The target is UPF0234 protein FBF37_01785.

Target sequence: MAQFSFDIESTFNKPEMNNVHQLVVREIANRFDFKGTPADVEWLPDKKGFKVIGADEFQVQSIIDMIGRQLAKRNMTSKVLDLGGAHNAANMRAWQDVPFKDGLSQENAKKITKLLKEAHPKVKTQIQGDSVRCTSNSKDELQSVMATLNQADFDFPLSFGNYR

Starting binder sequence: SKEKMTKETNEELKKVLERLKKKIEKEKDPKLRDDYQIIYDLAARYLKKGKASEKQAEAAIKIIEKIEKQ

Computed backbone of the complex, before any changes:
């Protein structure tokens, strides 16, 4: 009896983030409205996200928009950016930490398994660290799972791999 | 997702955006015109989405008013 499987992952091209950072810093340097302001994009200490800095929340949002545009030019989803962080302001500065969504969080993995339990109850799902494995004796059913997931419009990057 | 924009701030944002639009139309420097357009587009989204906070709208208004003084 044949069993088929694939993995659900949340991945992105990490090296391209270096290019995104450099291009955004260059765009900041070329905008008249950022001159004389603290506007900047720094790497978070763990290098797994950005710290976005401006004179006010409008500048912070402007820079997040620049990051999104650079991601789009590289065919990368802006869903990689965790924008849920606090909006901070002090001493004529505003900033926001923007971690990258790398790998499925426990929360997002559970969102996937909950959806699939309702939509595809015969498909076995297993949370495996930062991914979810789907298993079935039907390849057609696994194709339907992928279609369901693509239509769900999650707020994190979604990719499929490790077909067996 | 807290302090929603007041009606008074919403109307002020609309007024400053209209003035910025006219400034863009008169601007001869293509680099400045492009920069003003970027600012316009971002601030205009605050009106369309209805998600902007009072503070975000006030920051946009201040930046647009600063542009008008130049």

All structures and binding effects described here come from computational models, and none is an experimental measurement.

## Step 1: I38D, L42W and Y46S

Three mutations fall in the binder's second helix. Ile38 grazes the target's Arg31, Leu42 lies against target Phe58, Gln61 and Ser62, and Tyr46 also rests on Phe58. The combination is predicted to be very harmful, and the model finds no reliable binding arrangement. A bulky tryptophan may crowd Phe58 while serine withdraws an aromatic partner from it, but the effects cannot be separated.

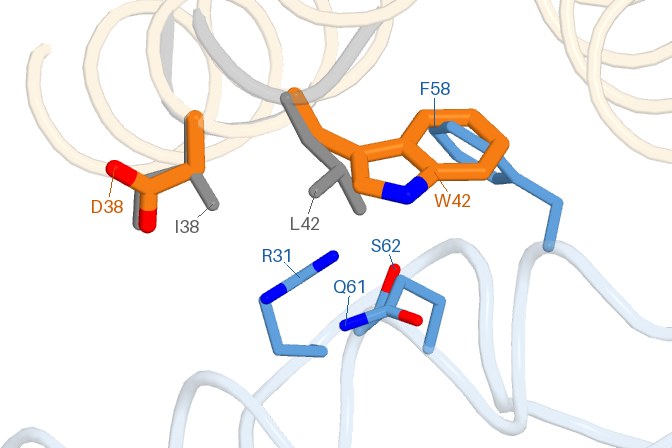
L42W and I38D, overlaid on the earlier design's pose near target Arg31, Phe58, Gln61 and Ser62, with old side chains gray, new ones orange and target residues blue. Here and below, any dashes link polar atoms that lie close in one sampled model; the description keeps to bonds found in a majority of the models.

## Step 2: R45N

Binder Arg45 forms a salt bridge with the target's Asp65. Replacing it with asparagine is predicted to be harmless but brings no gain, so the starting design remains the current lead. Asn45 makes no lasting contact, while binder Leu42 now reaches Asp65, which may partly offset the lost charge pair.

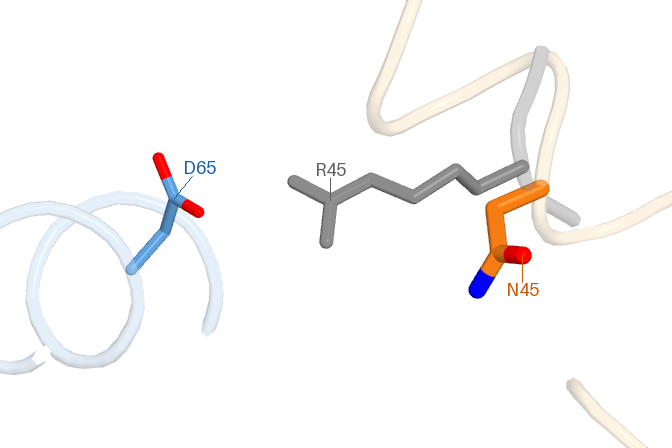
R45N beside target Asp65.

## Step 3: L32Q, Y36H and I39F

The binder's Leu32, Tyr36 and Ile39 all touch target Phe32, and Ile39 also meets Asp33 and Phe58. Mutating the three together is predicted to destabilize the complex severely. No dependable pose emerges. Two more polar side chains and one bulkier one probably spoil the hydrophobic surface that receives the target's Phe32 ring.

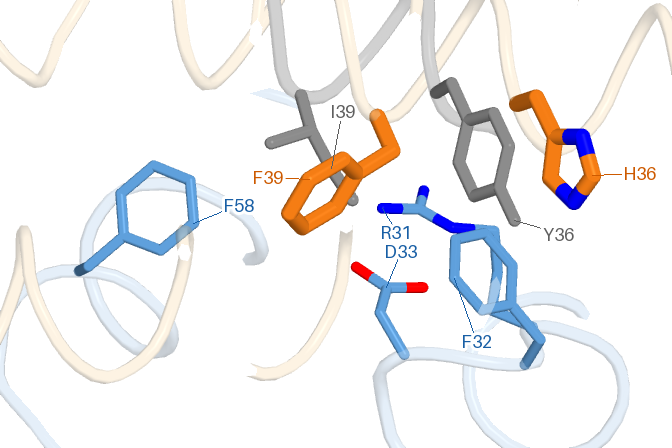
I39F and Y36H with target Arg31, Phe32, Asp33 and Phe58.

## Step 4: A59G

Ala59, in the binder's third helix, sits against the target's loop residue Asp56. Removing its methyl group is predicted to be very helpful, and this variant becomes the current lead.

Gly59 only brushes target Asp56 and Phe58, but binder Ser53 gains a hydrogen bond to target Glu57, and binder Lys55 settles against the same glutamate. Glycine usually costs a helix some stability. Here the space it frees may let the helix fit the target more closely.

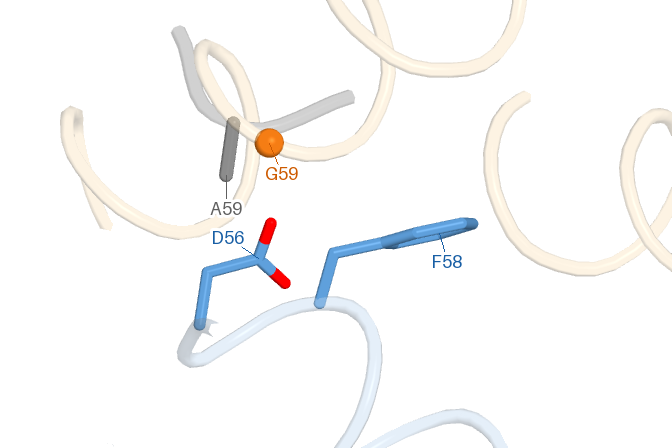
A59G near target Asp56 and Phe58.

## Step 5: L32M, D35V and I67L

Binder Leu32, Asp35 and Ile67 each contact target Phe32, with Asp35 also lying against Arg31. Their joint replacement is predicted to do substantial harm.

The new side chains keep these partners, yet binder Lys31 loses its hydrogen bond to the backbone of target Asn30, and binder Ile39 parts from Phe32. All three replacements are hydrophobic, which suggests that this site depends on shape as well as nonpolar character. Losing the negative charge near Arg31 may also matter.

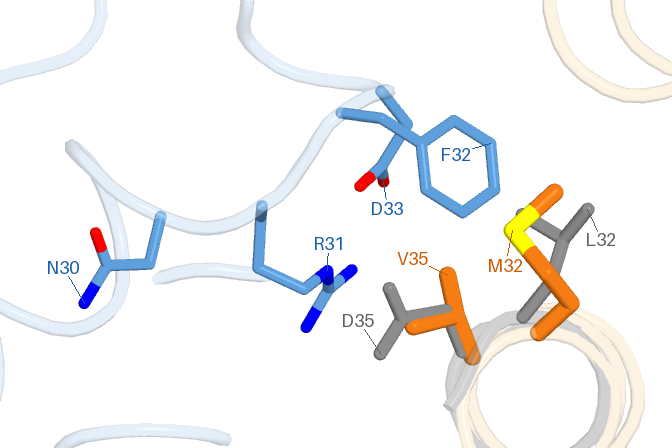
D35V and L32M with target Asn30, Arg31, Phe32 and Asp33.

## Step 6: E3P, I38H and Q70L

The binder's Glu3 and Gln70, both in loops, have no persistent target contact, while Ile38 lightly touches target Arg31, Asp65 and Arg69. The set is predicted to stabilize the complex, and all three mutations join A59G in the current lead.

His38 rests against target Arg69, Leu70 reaches target Phe32, and Pro3 stays clear of the interface. Binder Ser53 and Lys55 let go of target Glu57, and binder Ile63 loses a contact with target Asp33. Added nonpolar cover for Phe32 and a ring beside the flat end of an arginine could outweigh these losses, though no single mutation can be credited.

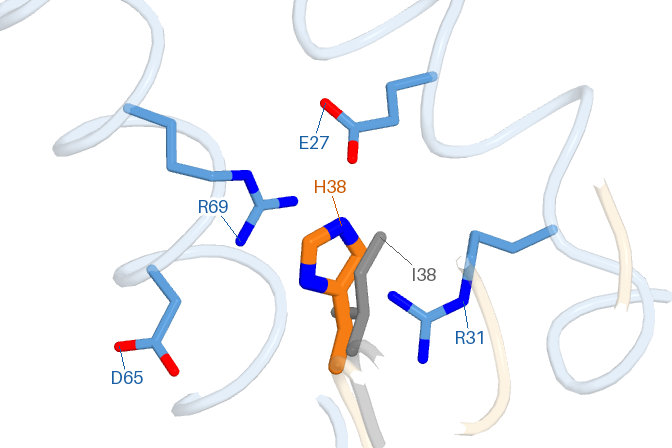
I38H among target Glu27, Arg31, Asp65 and Arg69.

## Step 7: S53T

In the current lead, the binder's loop residue Ser53 has no steady partner on the target. Threonine here is predicted to be harmful. It makes only glancing contact with target Glu57, which does not explain the result. Its branched side chain might disturb the loop leading into the third helix.

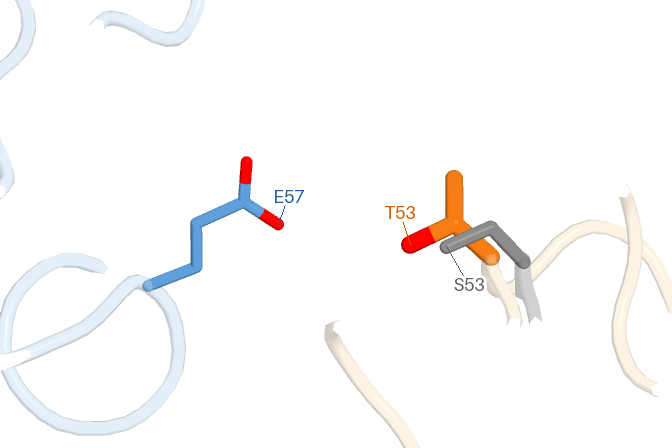
S53T near target Glu57.

## Step 8: Y36H

This step isolates one mutation from step 3, at binder Tyr36, which lies against target Phe32. On its own it is predicted to destabilize the complex. His36 still touches Phe32, but its smaller, more polar ring probably covers the phenyl group less well.

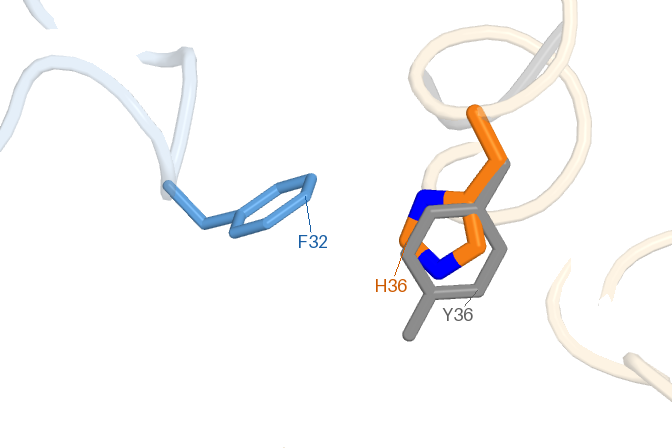
Y36H beside target Phe32.

## Step 9: Q56Y

Binder Gln56, in the third helix, contacts the target's Glu57. The change to tyrosine is predicted to be harmful. Tyr56 actually touches more of the target, spanning Glu57, Phe58 and Gln61, and binder Ile63 regains target Asp33. These additions do not account for the loss, although a flexible amide may suit the charged Glu57 better than a rigid ring does.

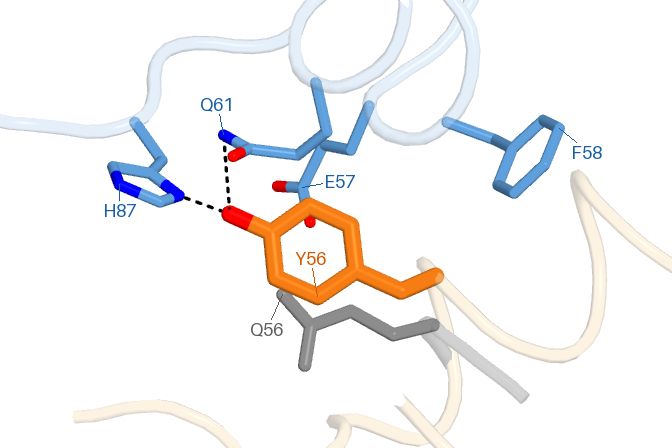
Q56Y with target Glu57, Phe58, Gln61 and His87.

## Step 10: A60E, I63P and L70M

The binder's Ala60 and Ile63 both lie against target Phe58, and Leu70 touches target Phe32. A large destabilization is predicted for the three mutations together, and the model cannot place the binder with confidence. Glutamate brings a charge up to an aromatic ring, and proline removes a backbone hydrogen bond within the third helix. Either could be enough.

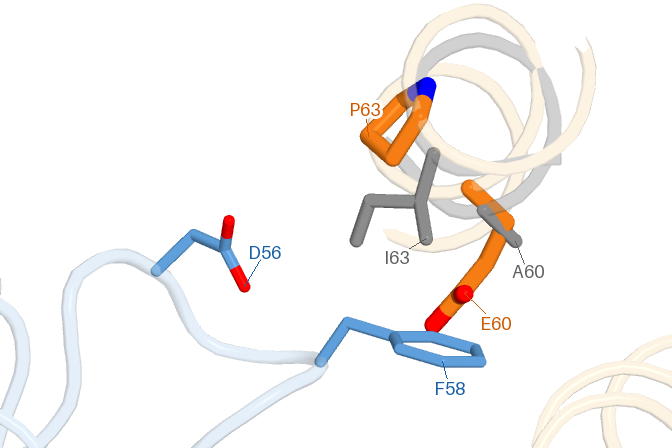
I63P and A60E, overlaid on the earlier design's pose near target Asp56 and Phe58.

## Step 11: Y36L, I39S and A43V

These mutations run along one face of the binder's second helix. Tyr36 contacts target Phe32, Ala43 contacts target Phe58, and Ile39 bridges both rings while also touching Asp33. The variant is predicted to destabilize the complex markedly.

Leu36 and Val43 keep their partners, but Ser39 trades all of the isoleucine's packing for a hydrogen bond to target Arg31. A gap between the two phenylalanines is a plausible cause, although the other mutations may contribute.

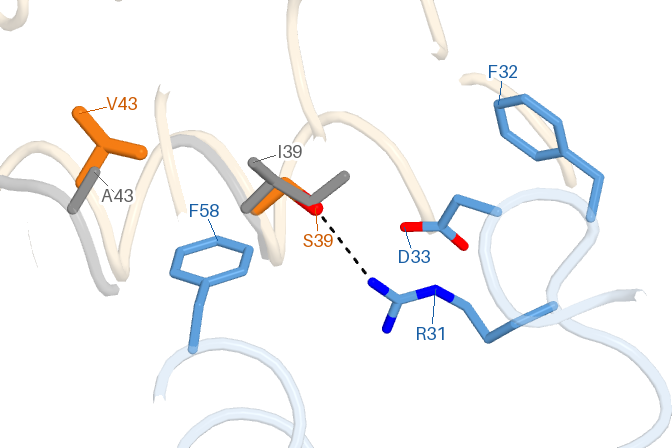
I39S and A43V with target Arg31, Phe32, Asp33 and Phe58.

## Step 12: D35E

Binder Asp35 fits against the target's Arg31 and Phe32. Lengthening it by one methylene group is predicted to be very harmful. Glu35 keeps both the charge and the partners, so the contacts offer no clear explanation. The site may need a short side chain that holds its carboxylate in a particular place.

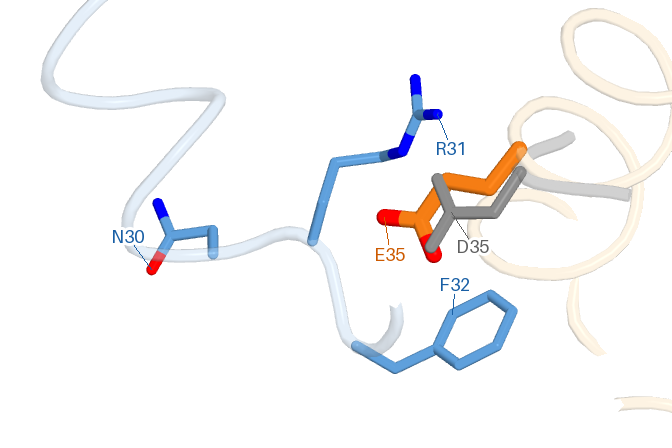
D35E with target Asn30, Arg31 and Phe32.

## Step 13: H38M, L42F and L70K

In the binder, His38 rests on target Arg69, Leu42 on target Phe58, Gln61 and Ser62, and Leu70 on target Phe32. Changing all three is predicted to destabilize the complex greatly.

Met38 only skims target Glu27, Arg31 and Arg69, and Lys70 holds no lasting contact, so both contacts that these positions gained in step 6 fade. Phe42 extends to target Asp65, but binder Ile39 loses Phe58. The larger ring may push the helix out of place, though its share of the harm is unknown.

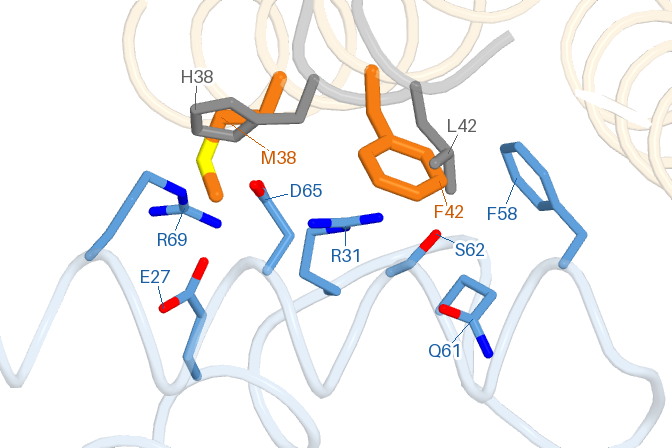
L42F and H38M with target Glu27, Arg31, Phe58, Gln61, Ser62, Asp65 and Arg69.

## Step 14: R45Q

Binder Arg45, still paired with target Asp65, now becomes glutamine. This mutation is predicted to be harmful. Like asparagine in step 2, Gln45 finds no steady partner, but this time no neighbor gains a contact in return. The salt bridge seems useful without being essential, and its value may depend on the surrounding design, which differs between the two steps.

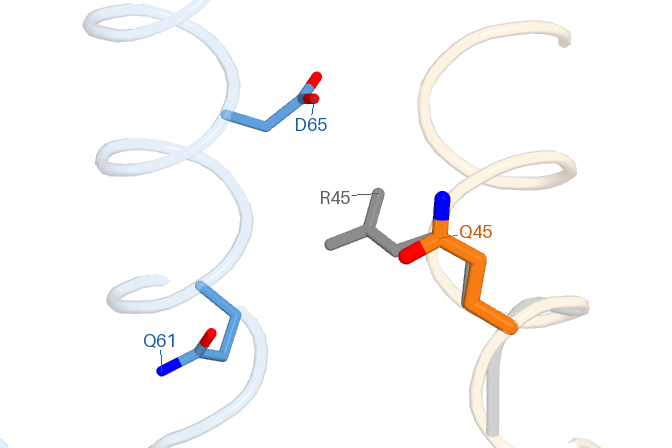
R45Q near target Gln61 and Asp65.

## Step 15: A60E

One mutation from step 10 returns alone, at binder Ala60, whose methyl group touches target Phe58. It is predicted to destabilize the complex severely. Again there is no trustworthy pose, so the glutamate suffices without the proline. A long, charged side chain probably cannot be accommodated so close to the ring.

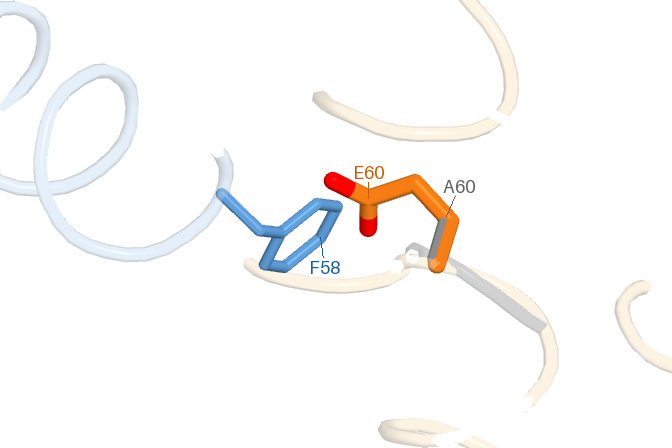
A60E, overlaid on the earlier design's pose beside target Phe58.

## Step 16: L32W

The binder's Leu32 lies against the target's Phe32. Tryptophan in its place is predicted to be strongly harmful. Trp32 keeps that contact, and binder Ile63 picks up target Asp33, so no lost contact explains the outcome. The broad indole may simply fit less well than leucine.

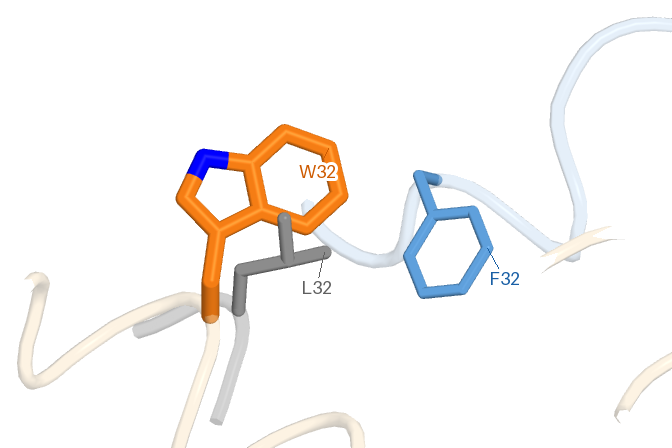
L32W beside target Phe32.

## Step 17: A60L

Binder Ala60, next to target Phe58, is now replaced by leucine. The mutation is predicted to do great harm. Leu60 touches Phe58, but binder Ala43 no longer does, as though the added bulk wedges the ring away. Since both a charged and a nonpolar replacement fare badly, size is probably the main constraint at this position.

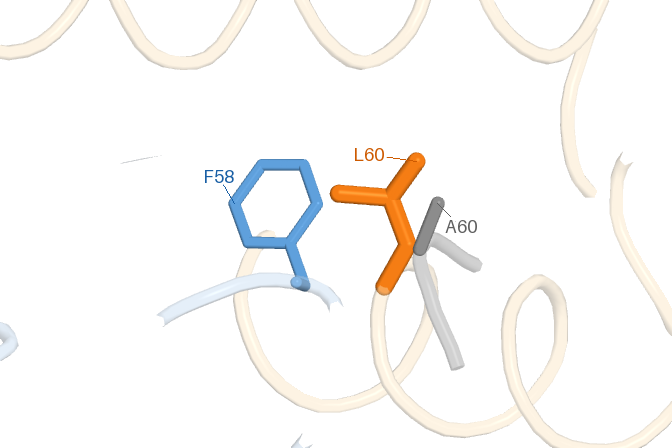
A60L beside target Phe58.

## Step 18: L32F, D35N and R45F

Binder Leu32 contacts target Phe32, Asp35 contacts target Arg31 and Phe32, and Arg45 pairs with target Asp65. Together the mutations are predicted to be highly destabilizing.

The binder's new Phe32 still meets the target's Phe32. Asn35 keeps its packing and adds hydrogen bonds to target Arg31 and Asp33, while binder Ser53 and Ile63 regain target Glu57 and Asp33, respectively. However, the salt bridge disappears, binder Lys31 releases the backbone of target Asn30, and binder Ile39 and Ala43 lose target Phe32 and Phe58, respectively. The new polar contacts apparently cannot make up for these losses.

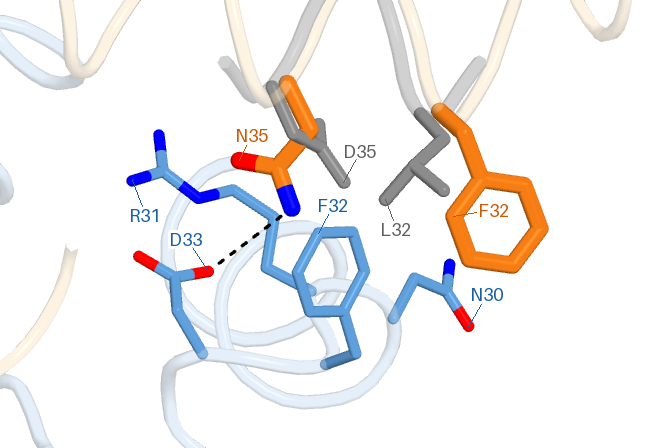
D35N and L32F with target Asn30, Arg31, Phe32 and Asp33.

## Step 19: I63R

Binder Ile63, in the third helix, rests on target Phe58. Arginine here is predicted to be helpful, and the variant becomes the current lead.

Arg63 keeps the Phe58 contact, extends to target Asp56 and Gln59, and forms a salt bridge with Asp56. Binder Ile67 and Leu70 also gain contact with target Asp33. Arginine likely suits this border between nonpolar and acidic surfaces because its hydrocarbon stem can cover the ring while its charged tip reaches the carboxylate.

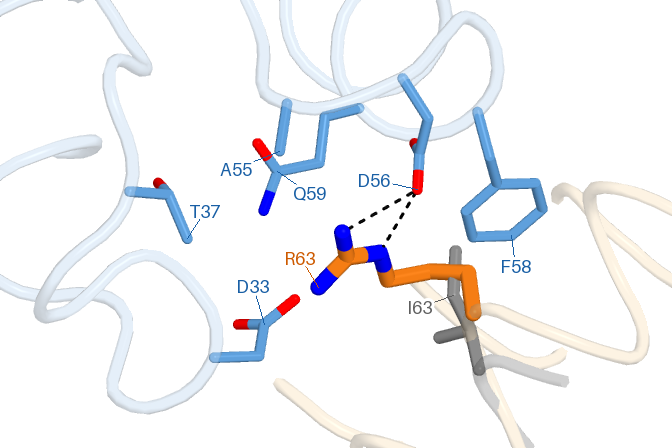
I63R with target Asp33, Thr37, Ala55, Asp56, Phe58 and Gln59.

## The resulting design

The best design overall carries E3P, I38H, A59G, I63R and Q70L. It is predicted to form a much more stable complex than the starting binder, with a confidently modelled interface.

Final binder sequence: SKPKMTKETNEELKKVLERLKKKIEKEKDPKLRDDYQHIYDLAARYLKKGKASEKQAEGAIKRIEKIEKL

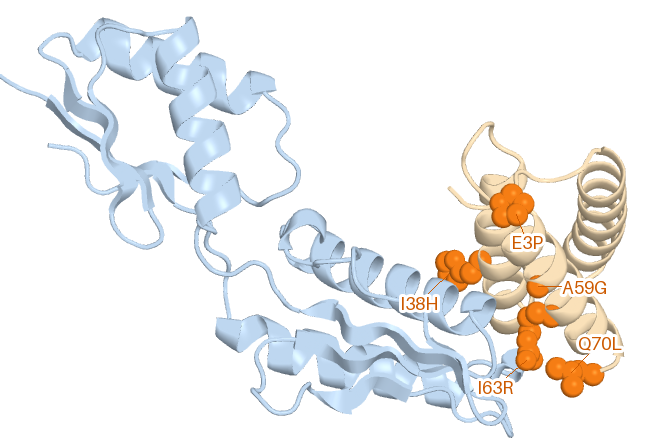
The whole final complex, with the target pale blue, the binder pale orange and the side chains that differ from the start shown as orange spheres.

## What the target wants from a binder

The predictions favor a closely fitted, largely hydrophobic surface around the target's Phe32 and Phe58. Binder Leu32, Tyr36, Ile67 and Leu70 surround the first ring, with Asp35 alongside. Binder Leu42, Ala43, Tyr46, Ala60 and the stem of Arg63 surround the second, and Ile39 bridges the two. Single mutations support leucine at 32, tyrosine at 36, the short aspartate at 35, and very small residues at 59 and 60. Evidence for positions 38, 39, 42, 43, 46, 67 and 70 comes only from combined mutations and is less certain.

Around this core, the models favor polar binder residues matched to their target neighbors: Arg63 with Asp56, Arg45 with Asp65, Gln56 hydrogen-bonded to Glu57, and Lys31 bonded to the backbone of Asn30. Binder His38 lies against target Arg69.

The predictions argue against extra bulk at binder positions 32, 56 and 60, a longer acid at 35, threonine at 53, and combinations that strip nonpolar cover from either phenylalanine. More contacts do not in themselves mean better predicted binding. The favored changes make room for a closer fit or add a well-matched interaction while leaving the packing around both rings intact.